Researcher: A glutamate sits on a strand of our target, with arginines nearby and the N-terminal strand alongside. The protein is an anti-sigma factor antagonist from Nocardia, and the starting design is a 94-residue minibinder.

Target: MSAIAVLQRQTDAANPDGVGPSPAHVRDQRRHYTVVRVEGELDAAVAAMFGKSLDQAVGSSTRAVVLDLRRTRFLSIRSARSLAAAKTAAAEAGVDLRLVCGRAEIERVLKITGTRPLFRFYATMQSALEG

Starting design: MSKEEVKEFLLRLAEILEKNGYKDIAEVLREMAEDVDEEGDDDDYPMDVKISLKGGVLNLYIKLSSGAKLKFMFIKDVKKLKKEIEKLVKKFFQ

Co-folded model of the target and the binder:
């Protein structure tokens, strides 16, 4: 069972948890990012769709795309290569593709495929949004 | 639509997704529903919703008046899910 959710919203990355009141509409206009969350397995059968989804998220973003793999239970070699290709394409478009990953198994696949060095890793969603 | 109607739609959609095994994606919708309270005009909060099935993938697109956009792609066993979501859309957008 696999689902990919792409969320594009405007938020103030400098204040992700909110301390004190601030005008939400002003913060939303200043910063734009896209969050891609994956639930389930990124097996070889979905690798092309995963890559296309990342390319579409990059194409509709002006600053950053945050890929959240914390709830991804499996990452195929083919999907990891799709991710590496997406990082390259994002850089060419001036978009920072950031990765949140919390599982050693996923990191191992990223190392084996040569994908790990392409990314600065973020331990939390908050740090990734701040950039 | 009113903010209350938009919030109810998002929360009901989250319930449908959770019942169909998509707990983490349902939480995305609940987070978006929470954000609705902080934005815009209480009585004029337009929302665009599109649903399509193409190549075995169920696509669901939602755009809120805040500019937030959600795109969901569901894979496998999507016919029942599509019907449930369409029923909800019809209830809120007639």
């Amino acid at each position: 069972m696999s689902a990919i959710a792409v969320l594009q919203r405007q938020t103030d990355a400098a204040n992700p948890d909110g301390v004190g009141p601030s005008p939400a509409h002003v913060r939303d206009q200043r910063r734009h990012y896209t969050v891609v969350r994956v639930e389930g397995e990124l097996d070889a059968a979905v690798a092309a769709m995963f890559g296309k989804s990342l390319d579409q998220a990059v194409g509709s973003s002006t600053r950053a795309v945050v890929l959240d793999l914390r709830r991804t239970r499996f990452l195929s070699i083919r999907s990891a290569r799709s991710l590496a290709a997406a990082k390259t394409a994002a850089a060419e478009a001036g978009v920072d593709l950031r990765l949140v990953c919390g599982r050693a198994e996923i990191e191992r696949v990223l190392k084996i495929t040569g994908t790990r060095p392409l990314f600065r890793f973020y331990a939390t969603m908050q740090s990734a949004l701040e950039g | 639509m009113s903010k209350e109607e938009v919030k109810e739609f998002l929360l009901r959609l989250a319930e449908i997704l959770e019942k169909n095994g998509y707990k983490d994606i349902a939480e995305v919708l609940r987070e978006m529903a929470e954000d609705v309270d902080e934005e815009g005009d209480d009585d004029d909060y337009p929302m665009d919703v599109k649903i399509s099935l193409k190549g075995g993938v169920l696509n669901l697109y939602i755009k809120l008046s805040s500019g937030a956009k959600l795109k969901f792609m569901f894979i496998k066993d999507v016919k029942k899910l599509k019907k449930e979501i369409e029923k909800l859309v019809k209830k809120f957008f007639q």

How do the two meet?

Modeller: Every structure and binding outcome here is a computational prediction, not a measurement. The binder's third strand pairs with the target's N-terminal strand, with binder Lys69, Lys71 and Met73 making backbone hydrogen bonds to target Gln8, Val6 and Ile4, respectively. The binder's second helix lies against target Arg37 and that glutamate, Glu39.

Researcher: The first trial is G21Y/K69I. Binder Gly21, in a loop, grazes target Met1 and Glu39, while Lys69 rests against its partner Gln8. What happens?

Modeller: The pair scores below the start, and no reliable complex emerges. Tyrosine may strain a loop suited to glycine, or isoleucine may fit poorly beside Gln8, but the effects cannot be separated.

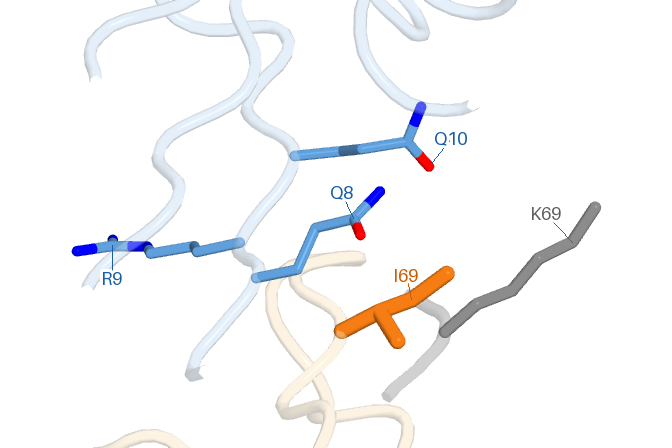
K69I is shown near target Gln8, Arg9 and Gln10, with the old side chain gray, the new one orange and target residues blue. In every panel, a dashed line is a polar contact in that particular model; some don't hold up in repeat predictions, and the text doesn't count them.

Researcher: What about D24P/F74D? Binder Asp24, in the second helix, forms a salt bridge with target Arg71 and a backbone hydrogen bond to Glu39, despite their like charges. Phe74, on the third strand, lies on target Ala3.

Modeller: It is a predicted loss, with no dependable placement of the binder. Proline lacks a backbone hydrogen to donate, and aspartate puts charge at a nonpolar contact, so either could be responsible.

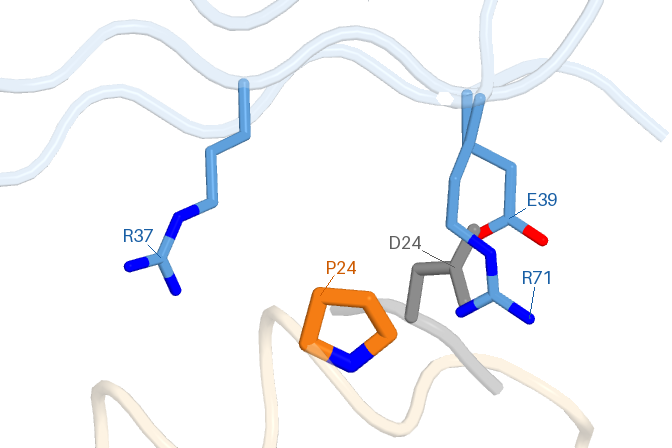
D24P is shown with target Arg37, Glu39 and Arg71.

Researcher: D24N/L70P changes that aspartate beside Glu39 again, along with third-strand Leu70, which touches target Leu7.

Modeller: This is predicted to bind far worse, and its arrangement is uncertain. Proline probably disrupts the pairing strand, though asparagine also gives up the charge that attracts target Arg71.

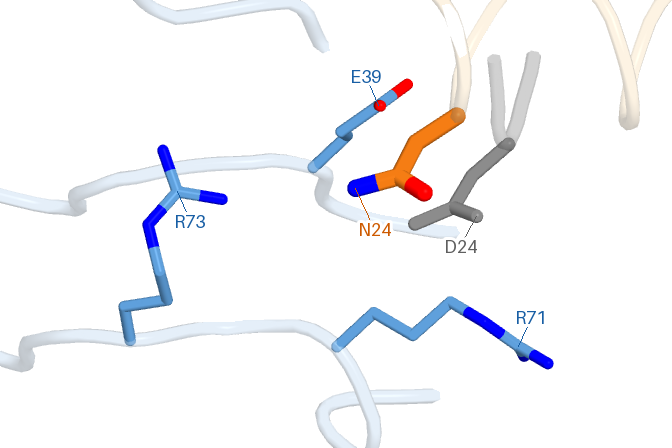
D24N is shown with target Glu39, Arg71 and Arg73, with the variant overlaid on the earlier design's pose.

Researcher: And E31Q/K69R? Binder Glu31, in the second helix, only brushes target Arg37, and Lys69 pairs with Gln8.

Modeller: The calculation disfavors it. Both mutations are conservative and make the binder more cationic or leave its charge intact, but without a trustworthy complex, no contacts explain the loss.

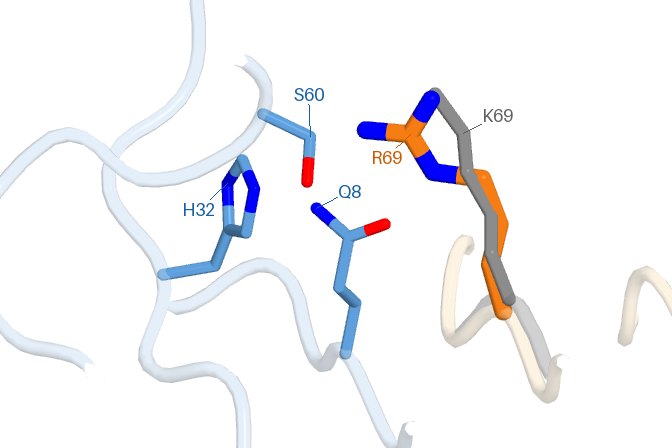
K69R is shown with target Gln8, His32 and Ser60.

Researcher: K69T/F74A alters two third-strand residues, those against target Gln8 and Ala3. How does it compare?

Modeller: It scores below the start and has no well-defined binding mode. Threonine generally suits strands, so I suspect the missing ring over Ala3, though neither mutation is tested alone.

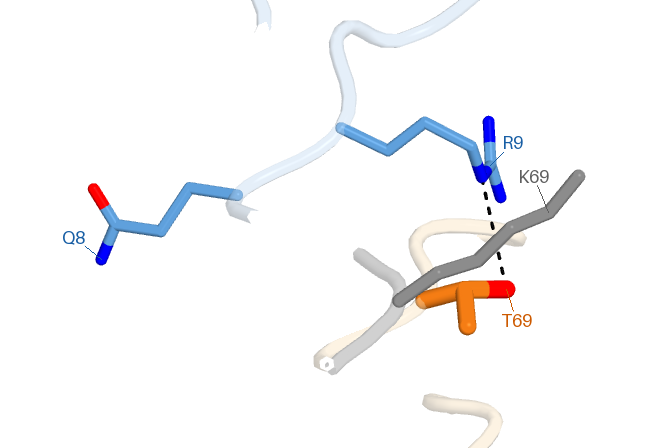
K69T is shown with target Gln8 and Arg9.

Researcher: I25W/D35Y falls in the second helix. Binder Ile25 contacts target Ala3 and Ala5, with a backbone hydrogen bond to Glu39, and Asp35 forms a salt bridge with target Arg9.

Modeller: The result is a predicted loss, with the binder's position unresolved. Tryptophan may be too bulky over those alanines, and tyrosine cannot keep the salt bridge.

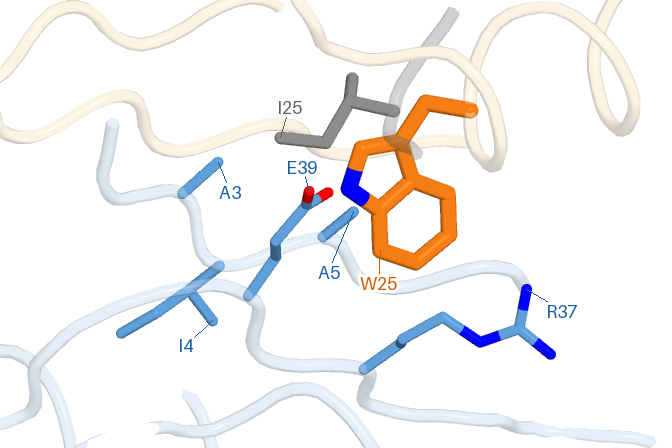
I25W is shown with target Ala3, Ala5, Arg37 and Glu39.

Researcher: What of K71R/I75F, on the third strand? Binder Lys71 hydrogen-bonds to target Val6 and Gln56, and Ile75 touches target Ser2 and Met49.

Modeller: That is a predicted gain, and it becomes the best design so far. Binder Arg71 keeps both bonds. Phe75 retains the old contacts, reaches target Ala3, Ile4 and Val46, and adds a backbone bond to Ser2. The ring seems to fill a hydrophobic patch and extend the strand pairing, although arginine may contribute too.

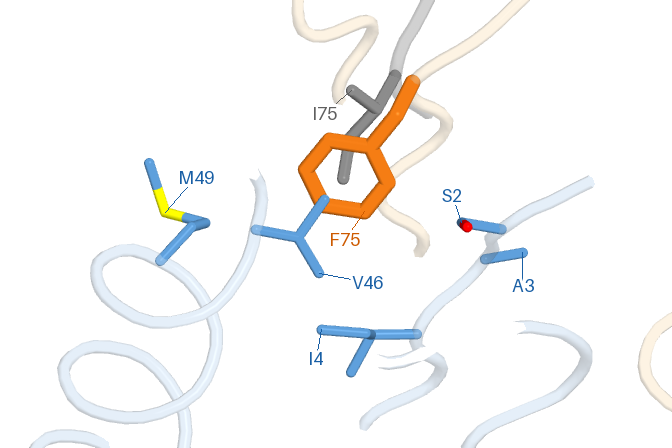
I75F is shown with target Ser2, Ala3, Ile4, Val46 and Met49.

Researcher: On that background comes M32F/M73P. Binder Met32, in the second helix, touches target Leu7. Met73 pairs with Ile4 and lies against it, Met49 and Ser53.

Modeller: It scores far below the best design so far, yielding no credible complex. Proline cannot donate a backbone hydrogen bond to Ile4, a likely cause, while the effect of Phe32 stays unknown.

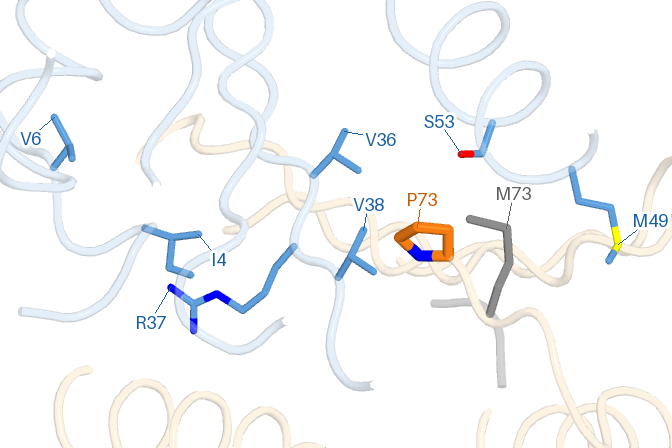
M73P is shown with target residues including Ile4, Val6, Met49 and Ser53.

Researcher: How about Y22N/D24F? Binder Tyr22, in a loop, covers target Met1 and Ala3, and Asp24 still sits against target Glu39 and Arg71.

Modeller: It is predicted to bind far better, and both mutations carry forward. Phe24 spreads across target Arg37, Glu39, Asp68, Arg70 and Arg71, with backbone hydrogen bonds to Arg37 and Glu39. Binder Ile25 also reaches Arg37, while Asn22 makes only light contact. Charged side chains have nonpolar stems on which a ring can rest. That packing, plus relief of repulsion from Glu39, plausibly outweighs the lost salt bridge, but Asn22 may share the credit.

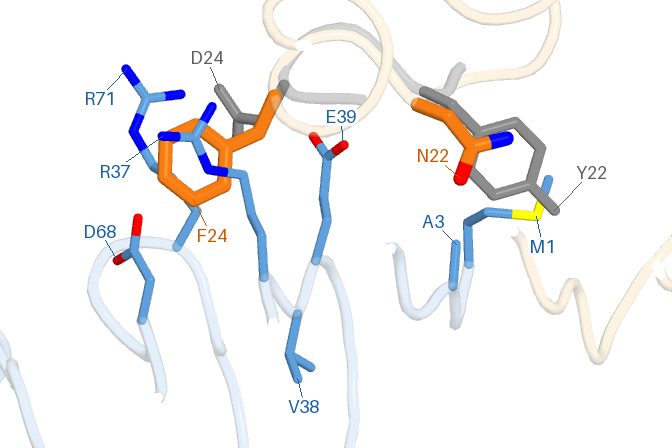
Y22N/D24F is shown with target Met1, Ala3, Arg37, Glu39, Asp68 and Arg71.

Researcher: In N20I/F72Y, binder Asn20 of the first helix skims target Met1, and third-strand Phe72 sits on target Ala5. What follows?

Modeller: A large predicted loss follows, with no reliable docking. Tyrosine's hydroxyl may be buried without a partner near Ala5, or isoleucine may disturb the helix end.

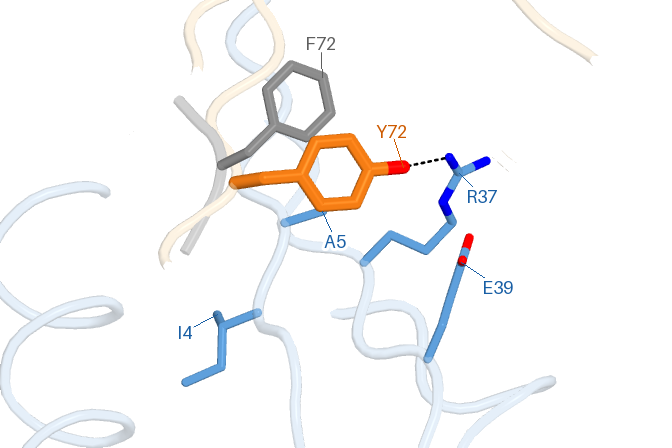
F72Y is shown with target Ile4, Ala5, Arg37 and Glu39.

Researcher: F24Y/M32R changes the ring on the charged patch, plus binder Met32, now only lightly touching target Leu7 and Arg9.

Modeller: The calculation strongly disfavors it. Tyr24 keeps only target Glu39 and Arg71. Binder Arg32 lands near target Arg9, which loses its salt bridge to Asp35. Reduced packing and charge repulsion could both matter.

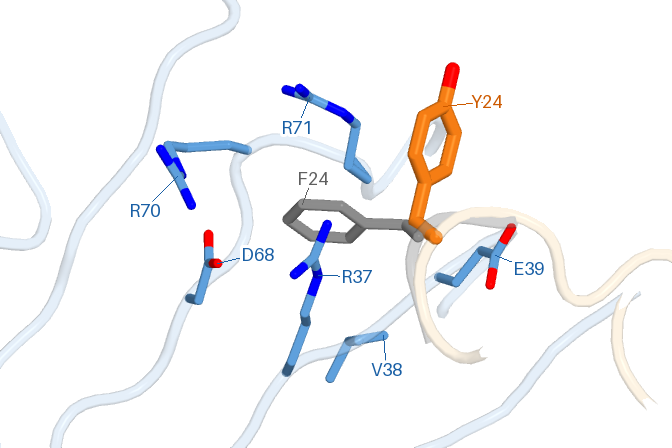
F24Y is shown with target Arg37, Glu39, Asp68, Arg70 and Arg71.

Researcher: And R71V/F74A? The binder's Arg71 pairs with target Val6, and Phe74 lies on Ala3.

Modeller: This one is predicted to bind worse. Val71 preserves the backbone bond, but Ala74 hardly reaches the target. Nearby contacts shift, with binder Phe72 moving from target Ala5 to Ala3, and a new salt bridge from binder Glu31 to target Arg9 does not compensate. Every trial removing Phe74 scores lower, suggesting that its bulk helps seat the strand, though each includes another mutation.

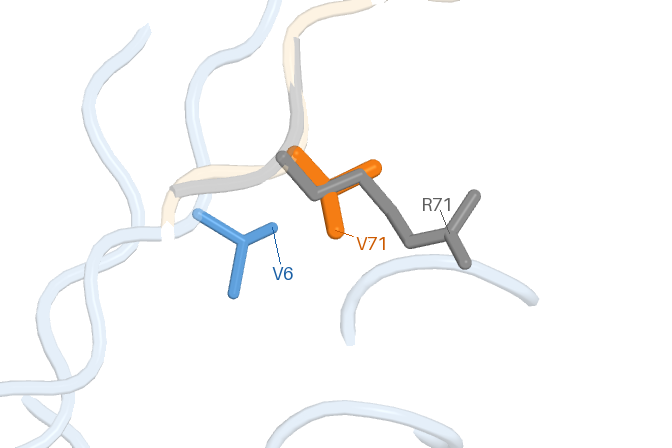
R71V is shown with target Val6.

Researcher: F24N/F75I replaces the binder's ring over target Arg37 and Glu39 and its ring against Val46 and Met49.

Modeller: The predicted loss is large, and no convincing complex forms. The smaller side chains probably surrender packing on both patches, in unknown proportions.

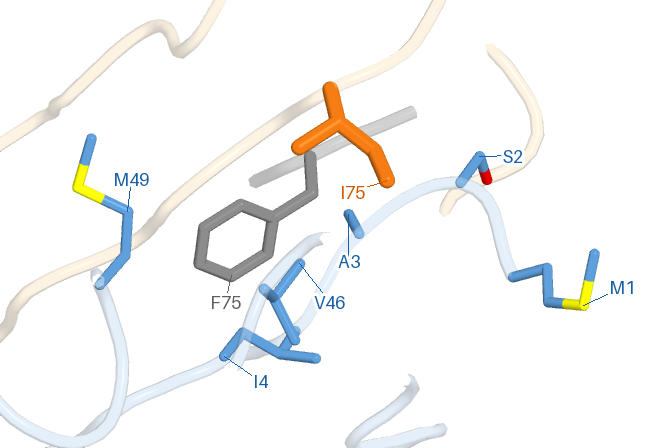
F75I is shown with target Ser2, Ile4, Val46 and Met49.

Researcher: What about F24D/I25F? Binder Phe24 spans the charged patch, and Ile25 touches target Ala3, Ala5, Arg37 and Glu39.

Modeller: It scores far below the best design so far. Asp24 regains the salt bridge with target Arg71 but sits near the negative Glu39 and Asp68. Phe25 adds contact with Ile4 yet loses the backbone bond to Glu39. Binder Val28 also leaves Arg37, and the Asp35 salt bridge breaks, so repulsion and crowding may be displacing the helix.

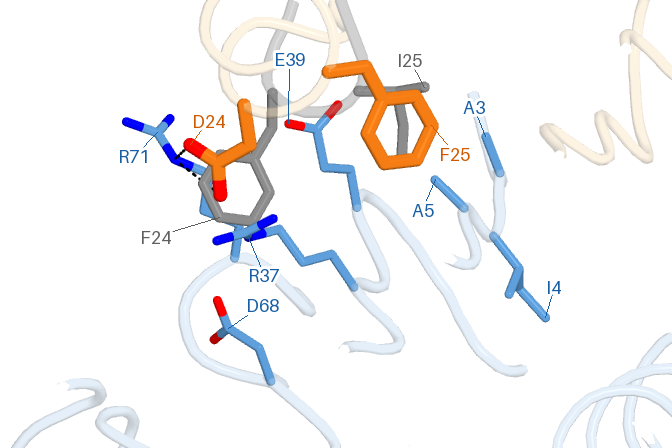
F24D/I25F is shown with target Ala3, Ile4, Ala5, Arg37, Glu39, Asp68 and Arg71.

Researcher: In E38I/L70M, binder Glu38 is a loop residue salt-bridged to target Arg31, and Leu70 touches target Leu7. How does that fare?

Modeller: It is strongly disfavored by the calculation. Ile38 has no lasting target contact, Met70 only grazes Val6 and Leu7, and binder Phe24 loses its backbone bond to Arg37. The missing salt bridge may matter, as may a poor fit of methionine.

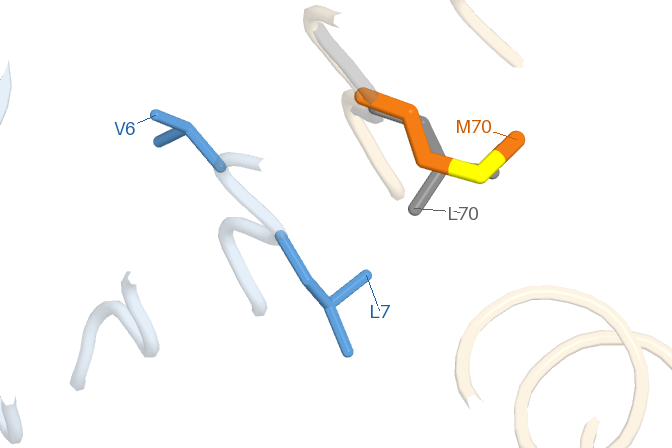
L70M is shown with target Val6 and Leu7.

Researcher: L70G/R71K changes the same leucine against Leu7 and returns binder position 71, paired with Val6, to lysine.

Modeller: The calculation favors it, so both mutations are kept. Lys71 holds the backbone bond, and Gly70 scarcely meets Val6. Binder Leu81, in the third helix, now touches target Met1, while Met73 leaves Ser53. These contacts do not clearly explain the gain. Glycine usually destabilizes strands, but here it might let the strand settle differently, or lysine might suit better.

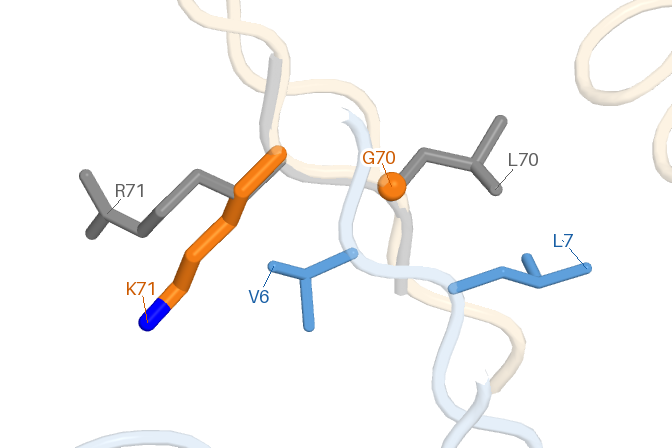
L70G/R71K is shown with target Val6 and Leu7.

Researcher: Which design is best overall?

Modeller: That one, which differs from the start by Y22N/D24F/L70G/I75F. It is predicted to bind far better than the start, and its interface is modelled with confidence.

Final design: MSKEEVKEFLLRLAEILEKNGNKFIAEVLREMAEDVDEEGDDDDYPMDVKISLKGGVLNLYIKLSSGAKGKFMFFKDVKKLKKEIEKLVKKFFQ

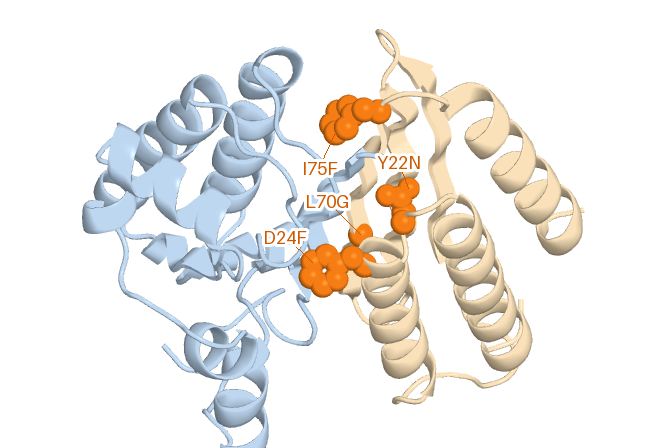
The final complex is shown with the target pale blue, the binder pale orange and side chains that differ from the start as orange spheres.

Researcher: What does this target want from a binder?

Modeller: The predictions favor an unbroken strand pairing, with binder positions 69, 71, 73 and 75 bonded to the backbone of target Gln8, Val6, Ile4 and Ser2. Along it they favor nonpolar side chains: Phe72 on Ala5, Met73 on Ile4 and Met49, Phe74 on Met1 and Ala3, and Phe75 reaching Val46 and Met49. Position 70 can do without a side chain.

On the binder's second helix, they favor phenylalanine at 24 across the charged patch around target Glu39, isoleucine at 25, and acidic residues facing arginines, with Glu27 and Glu31 at target Arg37 and Asp35 at Arg9. In the preceding loop, Asn22 hydrogen-bonds to target Met1 and Glu39.

The disfavored variants put proline in the pairing strand, charge or polarity at 24, a hydroxyl at 72, a large ring at 25 or positive charge near target Arg9, or they replace binder Glu38, Lys69 or Phe74. Because the mutations come in pairs, each preference at a single position remains an inference.